Reshaping a nanobody against an HxlR-type protein

A proline in one loop of the target, an HTH hxlR-type domain-containing protein, meets the starting nanobody in two ways: it offers a nonpolar ring to lean on and a backbone to hydrogen bond with. The structures and binding effects described here are a model's educated guesses, not measurements.

The target sequence: MKSTTPENTKEKTDCAVTFCMAQIGGKWKPIILFRISKGTNRFTGLLKEISGINRQMLSKQLKELEKSGILERKLFPEIPPRVEYSLTPFGKSLLSVIQSMNRWGIKHQTKKKTKSAQSTNQLPLFD

The starting nanobody: EVQLVESGGGVVQPGGSLRLSCAASGFTLSRYLNYWYRQAAGIERELIAAIGPDGSTNYVDSVKGRFTISRDNSENTMYLQMNSLRAEDTGLYYCATLVFYYDDTYTEYWGQGTLVTVSS

Backbone model:
């Protein structure tokens, strides 16, 4: 008999946001999903469009998204071969969450920039 | 233990037909891109036909309309039906499976080849 301690069944009332974070948590996954939803579906295009991500990190994120059932790789028998990433039905169900992140970001990123500029203007009178 | 084993080669007259088989073991053929290549004496190996996971196909111009690639998922085997054979189709025919990494690079796994000779 394997370990039968019920620690695996304790505290099963996690916040549902925890489940969402298990799917798309981290710096890169929401950004990757957003870009794919807008039509950038090739590795090289994603690498170019996502500032600050390197090849190794992008590869890792795409692998995790495929394994979680959010993305699928589509293999095209072209000469030479072509690979695209697309959202599964499960992945598409996350688009409203991603779009909400984008709307919030658009609304607030200008306010943060303006407040930073005002603070800088007040401070640099005397260095 | 990934293996690809070609069979069905032989000697045939111009205008004749052959059907090549590529039996795969150790992996599920329909999850990958699979290709037929051929190599004539003194020439680099050339890709001639491809089939994708969804069953879509592609061919080089020199075999279009004469060759048909297909796959039987229940037997984990792909085929190349070769019709209207010509002397220039003579060569060693290989099947290959392309295994892609997430950065769009890939590794090829090859069979040993099956010989097709078209001669009058």
């Amino acid at each position: 008999m394997k370990s039968t301690t019920p620690e695996n069944t304790k505290e099963k009332t996690d916040c549902a946001v925890t489940f969402c974070m298990a799917q798309i948590g981290g710096k890169w996954k929401p950004i990757i999903l957003f870009r794919i939803s807008k039509g950038t579906n090739r590795f090289t295009g994603l690498l170019k469009e996502i500032s600050g991500i390197n090849r190794q990190m992008l590869s890792k994120q795409l692998k995790e998204l495929e394994k979680s059932g959010i993305l699928e790789r589509k293999l095209f028998p072209e000469i030479p071969p072509r690979v695209e990433y697309s959202l599964t039905p499960f992945g598409k169900s996350l688009l409203s969450v991603i779009q909400s992140m984008n709307r919030w970001g658009i609304k607030h990123q200008t306010k943060k920039k303006t407040k930073s500029a005002q603070s800088t203007n007040q401070l640099p009178l005397f260095d | 233990e990934v293996q690809l084993v070609e069979s069905g080669g032989g000697v045939v007259q111009p205008g004749g037909s052959l059907r090549l088989s590529c039996a795969a073991s150790g992996f599920t053929l329909s999850r990958y891109l699979n290709y037929w290549y051929r190599q004539a004496a003194g020439i680099e190996r050339e890709l001639i036909a491809a089939i994708g996971p969804d069953g879509s196909t592609n061919y080089v111009d020199s075999v279009k309309g004469r060759f048909t690639i297909s796959r039987d998922n229940s037997e984990n085997t792909m085929y190349l039906q070769m019709n209207s054979l010509r002397a220039e189709d003579t060569g060693l025919y290989y099947c290959a499976t392309l295994v892609f990494y997430y950065d769009d690079t890939y590794t090829e796994y090859w069979g040993q080849g099956t010989l097709v000779t078209v001669s009058s």

Numbering runs sequentially along each chain, not by an antibody scheme. That proline is the target's P77, touched by the binder's L33 in CDR1 and A50 and N58 in CDR2. The binder's CDR3 reaches from the target's P81 across strand residues R73, V83 and Y85 to a helical surface that includes R55 and E66. Each trial alters the working design, the best so far, which begins as this nanobody.

Trial 1 pairs I51T in CDR2 with D104Y in CDR3, and predicted binding goes down sharply. Binder position 51 only grazes the target's P77 either way. At 104, a loosely touching aspartate becomes a tyrosine that rests against the target's T44 and R55 and hydrogen bonds to the latter. Meanwhile, the binder's N58 and D103 lose their hydrogen bonds to the target's P77 and R55. The ring may disturb better contacts, though neither replacement is tested alone.

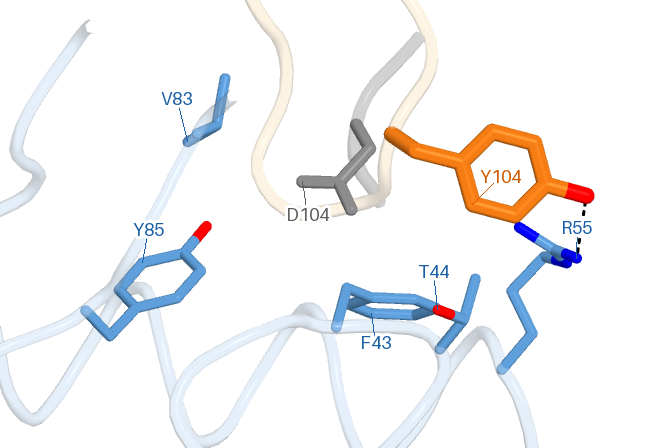
D104Y, with the old side chain in gray, the new in orange, and target residues F43, T44, R55, V83 and Y85 in blue. The close-ups each come from a single predicted structure, whose polar contacts are dashed; the description keeps to bonds found in a majority of the models.

Bearing D103E in CDR3, the binder of trial 2 is predicted to bind less strongly. The aspartate has a salt bridge and a backbone hydrogen bond to the target's R55. Glutamate touches the target's F43, R55 and S59 but makes neither bond. The charge is the same, so the extra carbon probably puts it in an awkward place.

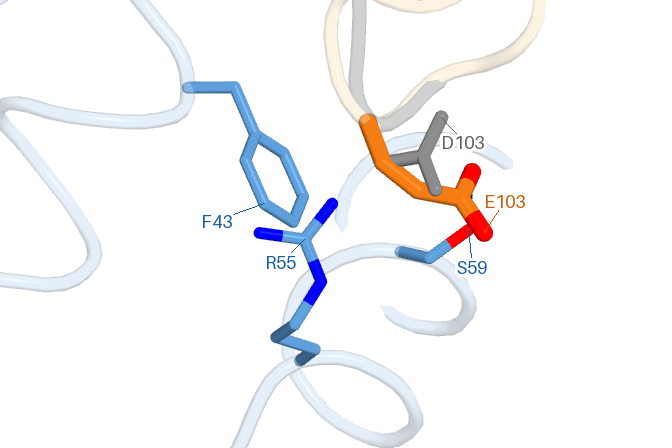
D103E beside target residues F43, R55 and S59.

For trial 3, the model's guess is that L33F in CDR1 and Y106R in CDR3 greatly weaken binding. The leucine lies against the target's L75, F76 and P77, and the tyrosine against its P81. Afterward, the binder cannot be placed reliably. Extra bulk or a new charge could each upset these nonpolar contacts.

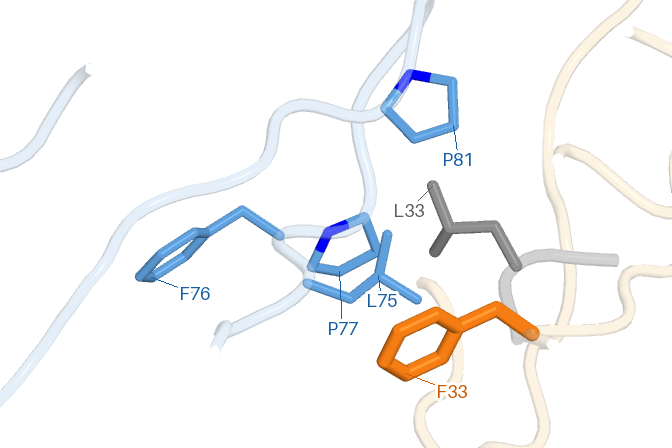
L33F with target residues L75, F76, P77 and P81.

Trial 4 makes T57Y in CDR2, and computed binding stays about where it was. Both side chains merely brush the target's P77, so the larger ring seems to find nothing more to hold. The starting nanobody remains the working design.

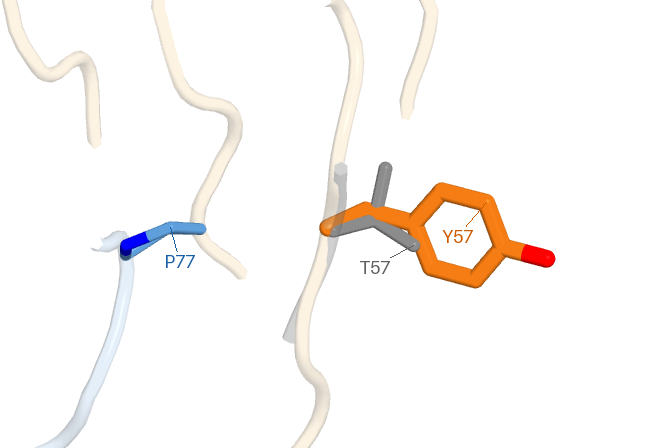
T57Y near the target's P77.

With S56N in CDR2 and F100R in CDR3, the binder of trial 5 is expected to bind far less strongly. The serine hardly reaches the target's P77, whereas the phenylalanine sits on the target's P81 and V83 and hydrogen bonds through its backbone to R73. The variant has no dependable modelled arrangement. Putting arginine on a nonpolar patch near another arginine is a plausible cause, but S56N may contribute.

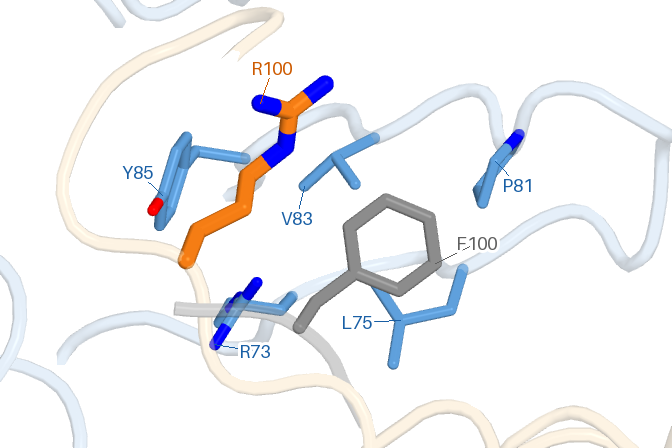
F100R among target residues R73, L75, P81, V83 and Y85.

In trial 6, the prediction is that Y106P in CDR3 weakens binding severely. Tyrosine leans on the target's P81, while proline makes no lasting contact, and the binder's D103 loses its backbone hydrogen bond to the target's R55. Aromatic rings stack well on prolines, so this likely removes a useful contact and may also bend CDR3.

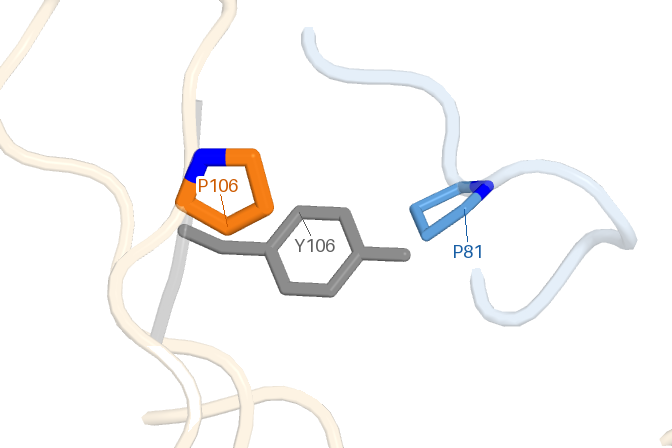
Y106P next to the target's P81.

Trial 7 combines Y35R in CDR1 with Y101E in CDR3, and predicted binding goes up. Binder position 35 gives up a hydrogen bond to the backbone of the target's E78 and now just skims P81. Position 101, previously in faint contact with the target's R73 and Y85, gains a hydrogen bond from its backbone to R73. The binder's S56 and N58 also settle against the target's P77. The loops may be seating better, though the credit cannot be divided. Both replacements enter the working design.

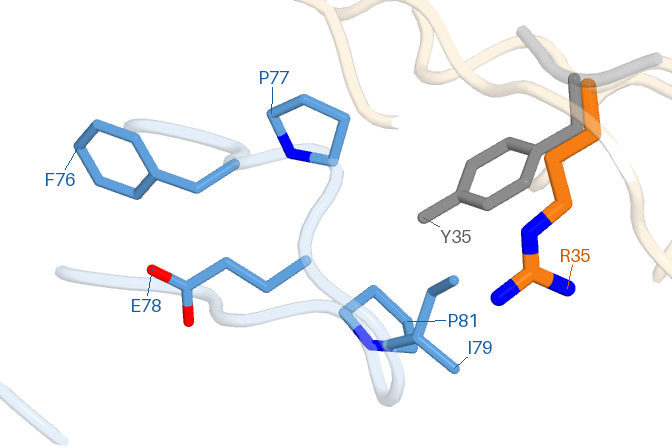
Y35R with target residues F76, P77, E78, I79 and P81.

Carrying I51V in CDR2 and D104S in CDR3, the binder of trial 8 has roughly unchanged modelled affinity. Valine, like isoleucine, scarcely meets the target's P77. Serine sits more firmly on the target's V83 than aspartate does, while the binder's D103 loses its packing against the target's R55. These small shifts may cancel, and neither replacement is kept.

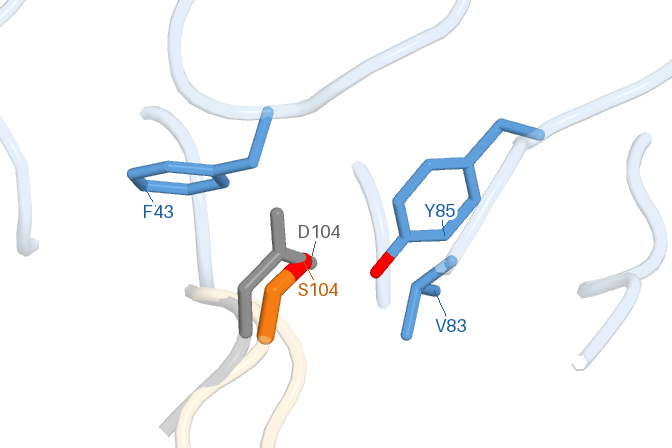
D104S beside target residues F43, V83 and Y85.

The expectation for trial 9 is that L98V and D103Y, both in CDR3, weaken binding greatly. The leucine only grazes the target's P81 in the working design, but the aspartate touches the target's F43 and pairs with its R55. No trustworthy complex emerges afterward. Tyrosine cannot form that salt bridge, which makes it the likelier culprit, without clearing L98V.

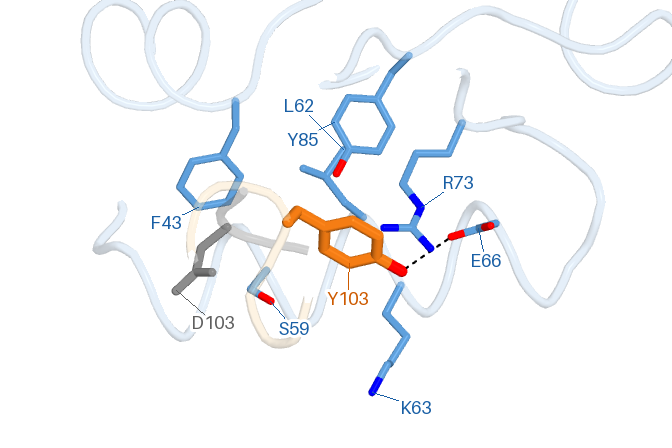
D103Y with target residues F43, S59, L62, K63, E66, R73 and Y85.

Trial 10 introduces D104P in CDR3, and computed binding falls steeply. Neither residue makes much contact, with proline just reaching the target's T44. Nearby, however, the binder's E101 loses its hydrogen bond to the target's R73, and the binder's Y102 leaves the target's L62 and K63 and picks up F43. Proline restricts the backbone, and here it probably pulls its neighbors out of position.

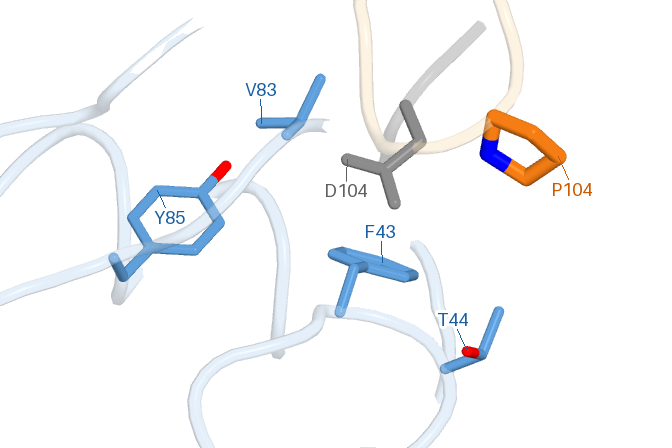
D104P near target residues F43, T44, V83 and Y85.

Bearing Y102R in CDR3, the binder of trial 11 is predicted to hold the target much less tightly. Tyrosine nestles among the target's S59, L62, K63, E66, R73 and Y85 and hydrogen bonds to E66. Arginine forms a salt bridge with E66, but stops packing against L62 and Y85 and brings its positive charge close to R73. The salt bridge apparently cannot pay for the repulsion and the missing ring.

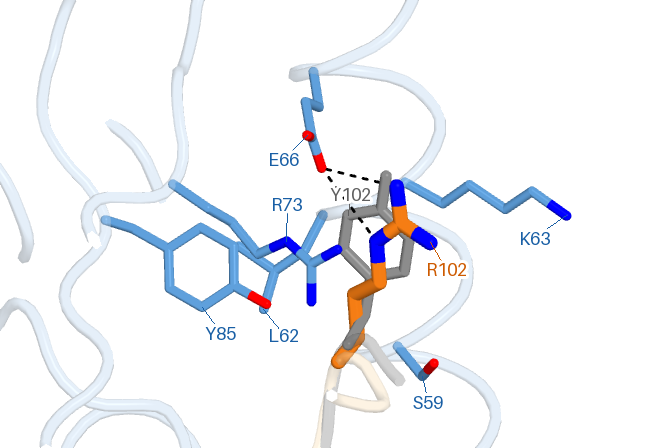
Y102R among target residues S59, L62, K63, E66, R73 and Y85.

For trial 12, the model suggests that N58T in CDR2 and D104E in CDR3 leave binding essentially unchanged. Threonine preserves asparagine's hydrogen bond to the backbone of the target's P77 and adds contact with I79. Glutamate reaches farther than aspartate, forming a salt bridge with the target's R42 and a hydrogen bond to its F43 backbone. The contacts do not explain why this brings no gain. The pair is not carried forward.

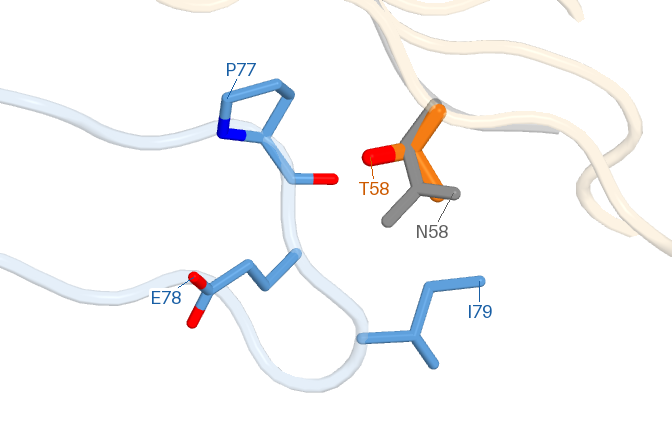
N58T beside target residues P77, E78 and I79.

Trial 13 makes F100E in CDR3, and predicted binding drops a long way. In the working design, this phenylalanine covers the target's L75, P81 and V83. With glutamate, the model finds no convincing placement for the binder. A carboxylate is costly to pull out of water, and this greasy patch presumably offers little in return.

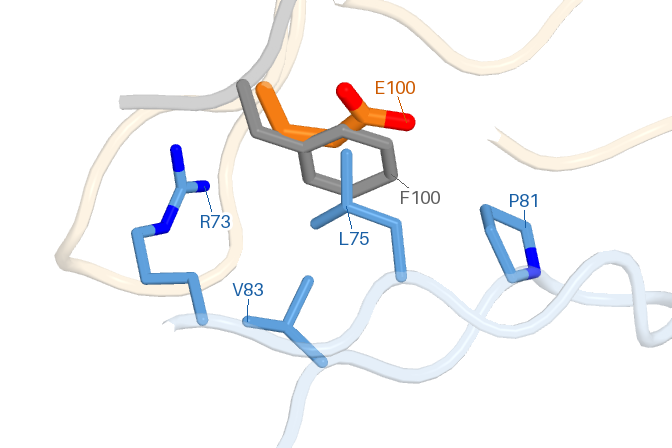
F100E with target residues R73, L75, P81 and V83.

With Y102N in CDR3, the binder of trial 14 is expected to bind far more weakly. Asparagine abandons the tyrosine's pocket, including the hydrogen bonds to the target's E66 and Y85, and rests on its F43. The binder's E101 finds a salt bridge with the target's K63, and the binder's D103 switches from the target's R55 to R42. A small polar side chain seems unable to anchor the loop.

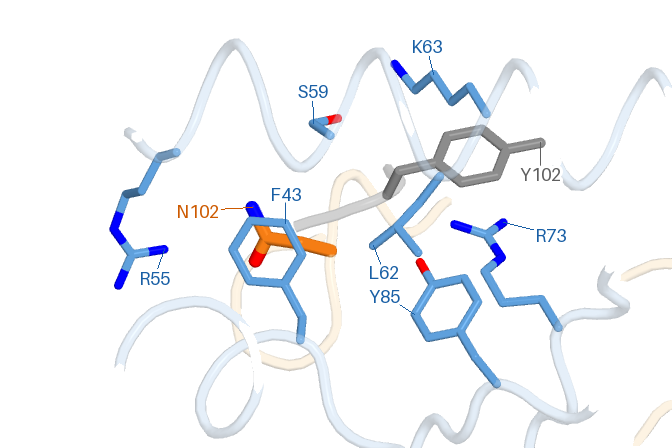
Y102N with target residues F43, R55, S59, L62, K63, R73 and Y85.

In trial 15, the prediction is that Y102W in CDR3 strengthens binding. Tryptophan keeps the tyrosine's packing partners, its hydrogen bond to the target's E66 and its backbone hydrogen bond to the target's Y85. The binder's D103 loses packing against the target's R55 but retains the salt bridge. No new partner explains the gain, though the larger ring may fill the pocket more completely. The replacement joins the working design.

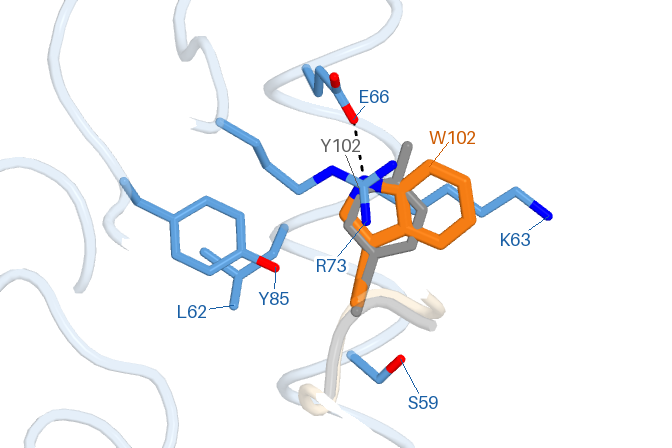
Y102W among target residues S59, L62, K63, E66, R73 and Y85.

The best design overall carries Y35R, Y101E and Y102W. It is predicted to bind far better than the starting nanobody, and its interface is modelled with confidence.

Its sequence: EVQLVESGGGVVQPGGSLRLSCAASGFTLSRYLNRWYRQAAGIERELIAAIGPDGSTNYVDSVKGRFTISRDNSENTMYLQMNSLRAEDTGLYYCATLVFEWDDTYTEYWGQGTLVTVSS

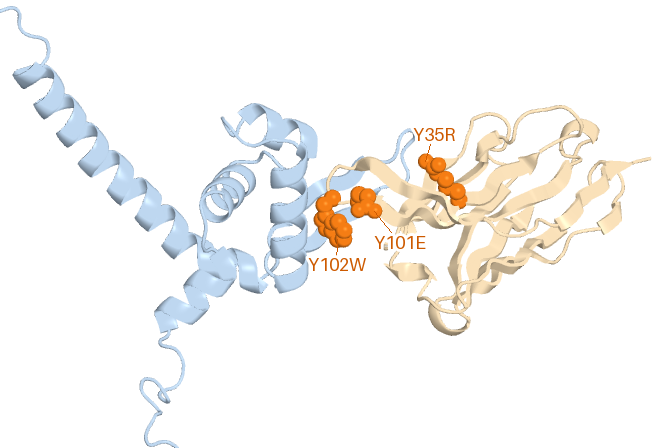
The whole final complex, with the target in pale blue, the binder in pale orange, and the side chains from Y35R, Y101E and Y102W as orange spheres.

Against this target, the predictions favor a binder anchored by CDR3. Binder position 102 does best with a large aromatic that can also hydrogen bond to the target's E66, with tryptophan ahead of tyrosine. Position 100 suits a nonpolar ring over the target's L75, P81 and V83, position 103 a short aspartate facing the target's R55, and position 106 a tyrosine against the target's P81. Around the target's P77, the favored design keeps a leucine at binder position 33 and a hydrogen bonding side chain at 58. The binder's R35 and E101 are supported only as a pair.

The predictions argue against a charge at binder position 100, a small or positive side chain at 102, a longer one at 103, and proline at 104 or 106. Extra contacts at the edge, even a salt bridge, appear to count for less than keeping the CDR3 rings and the aspartate at 103 seated.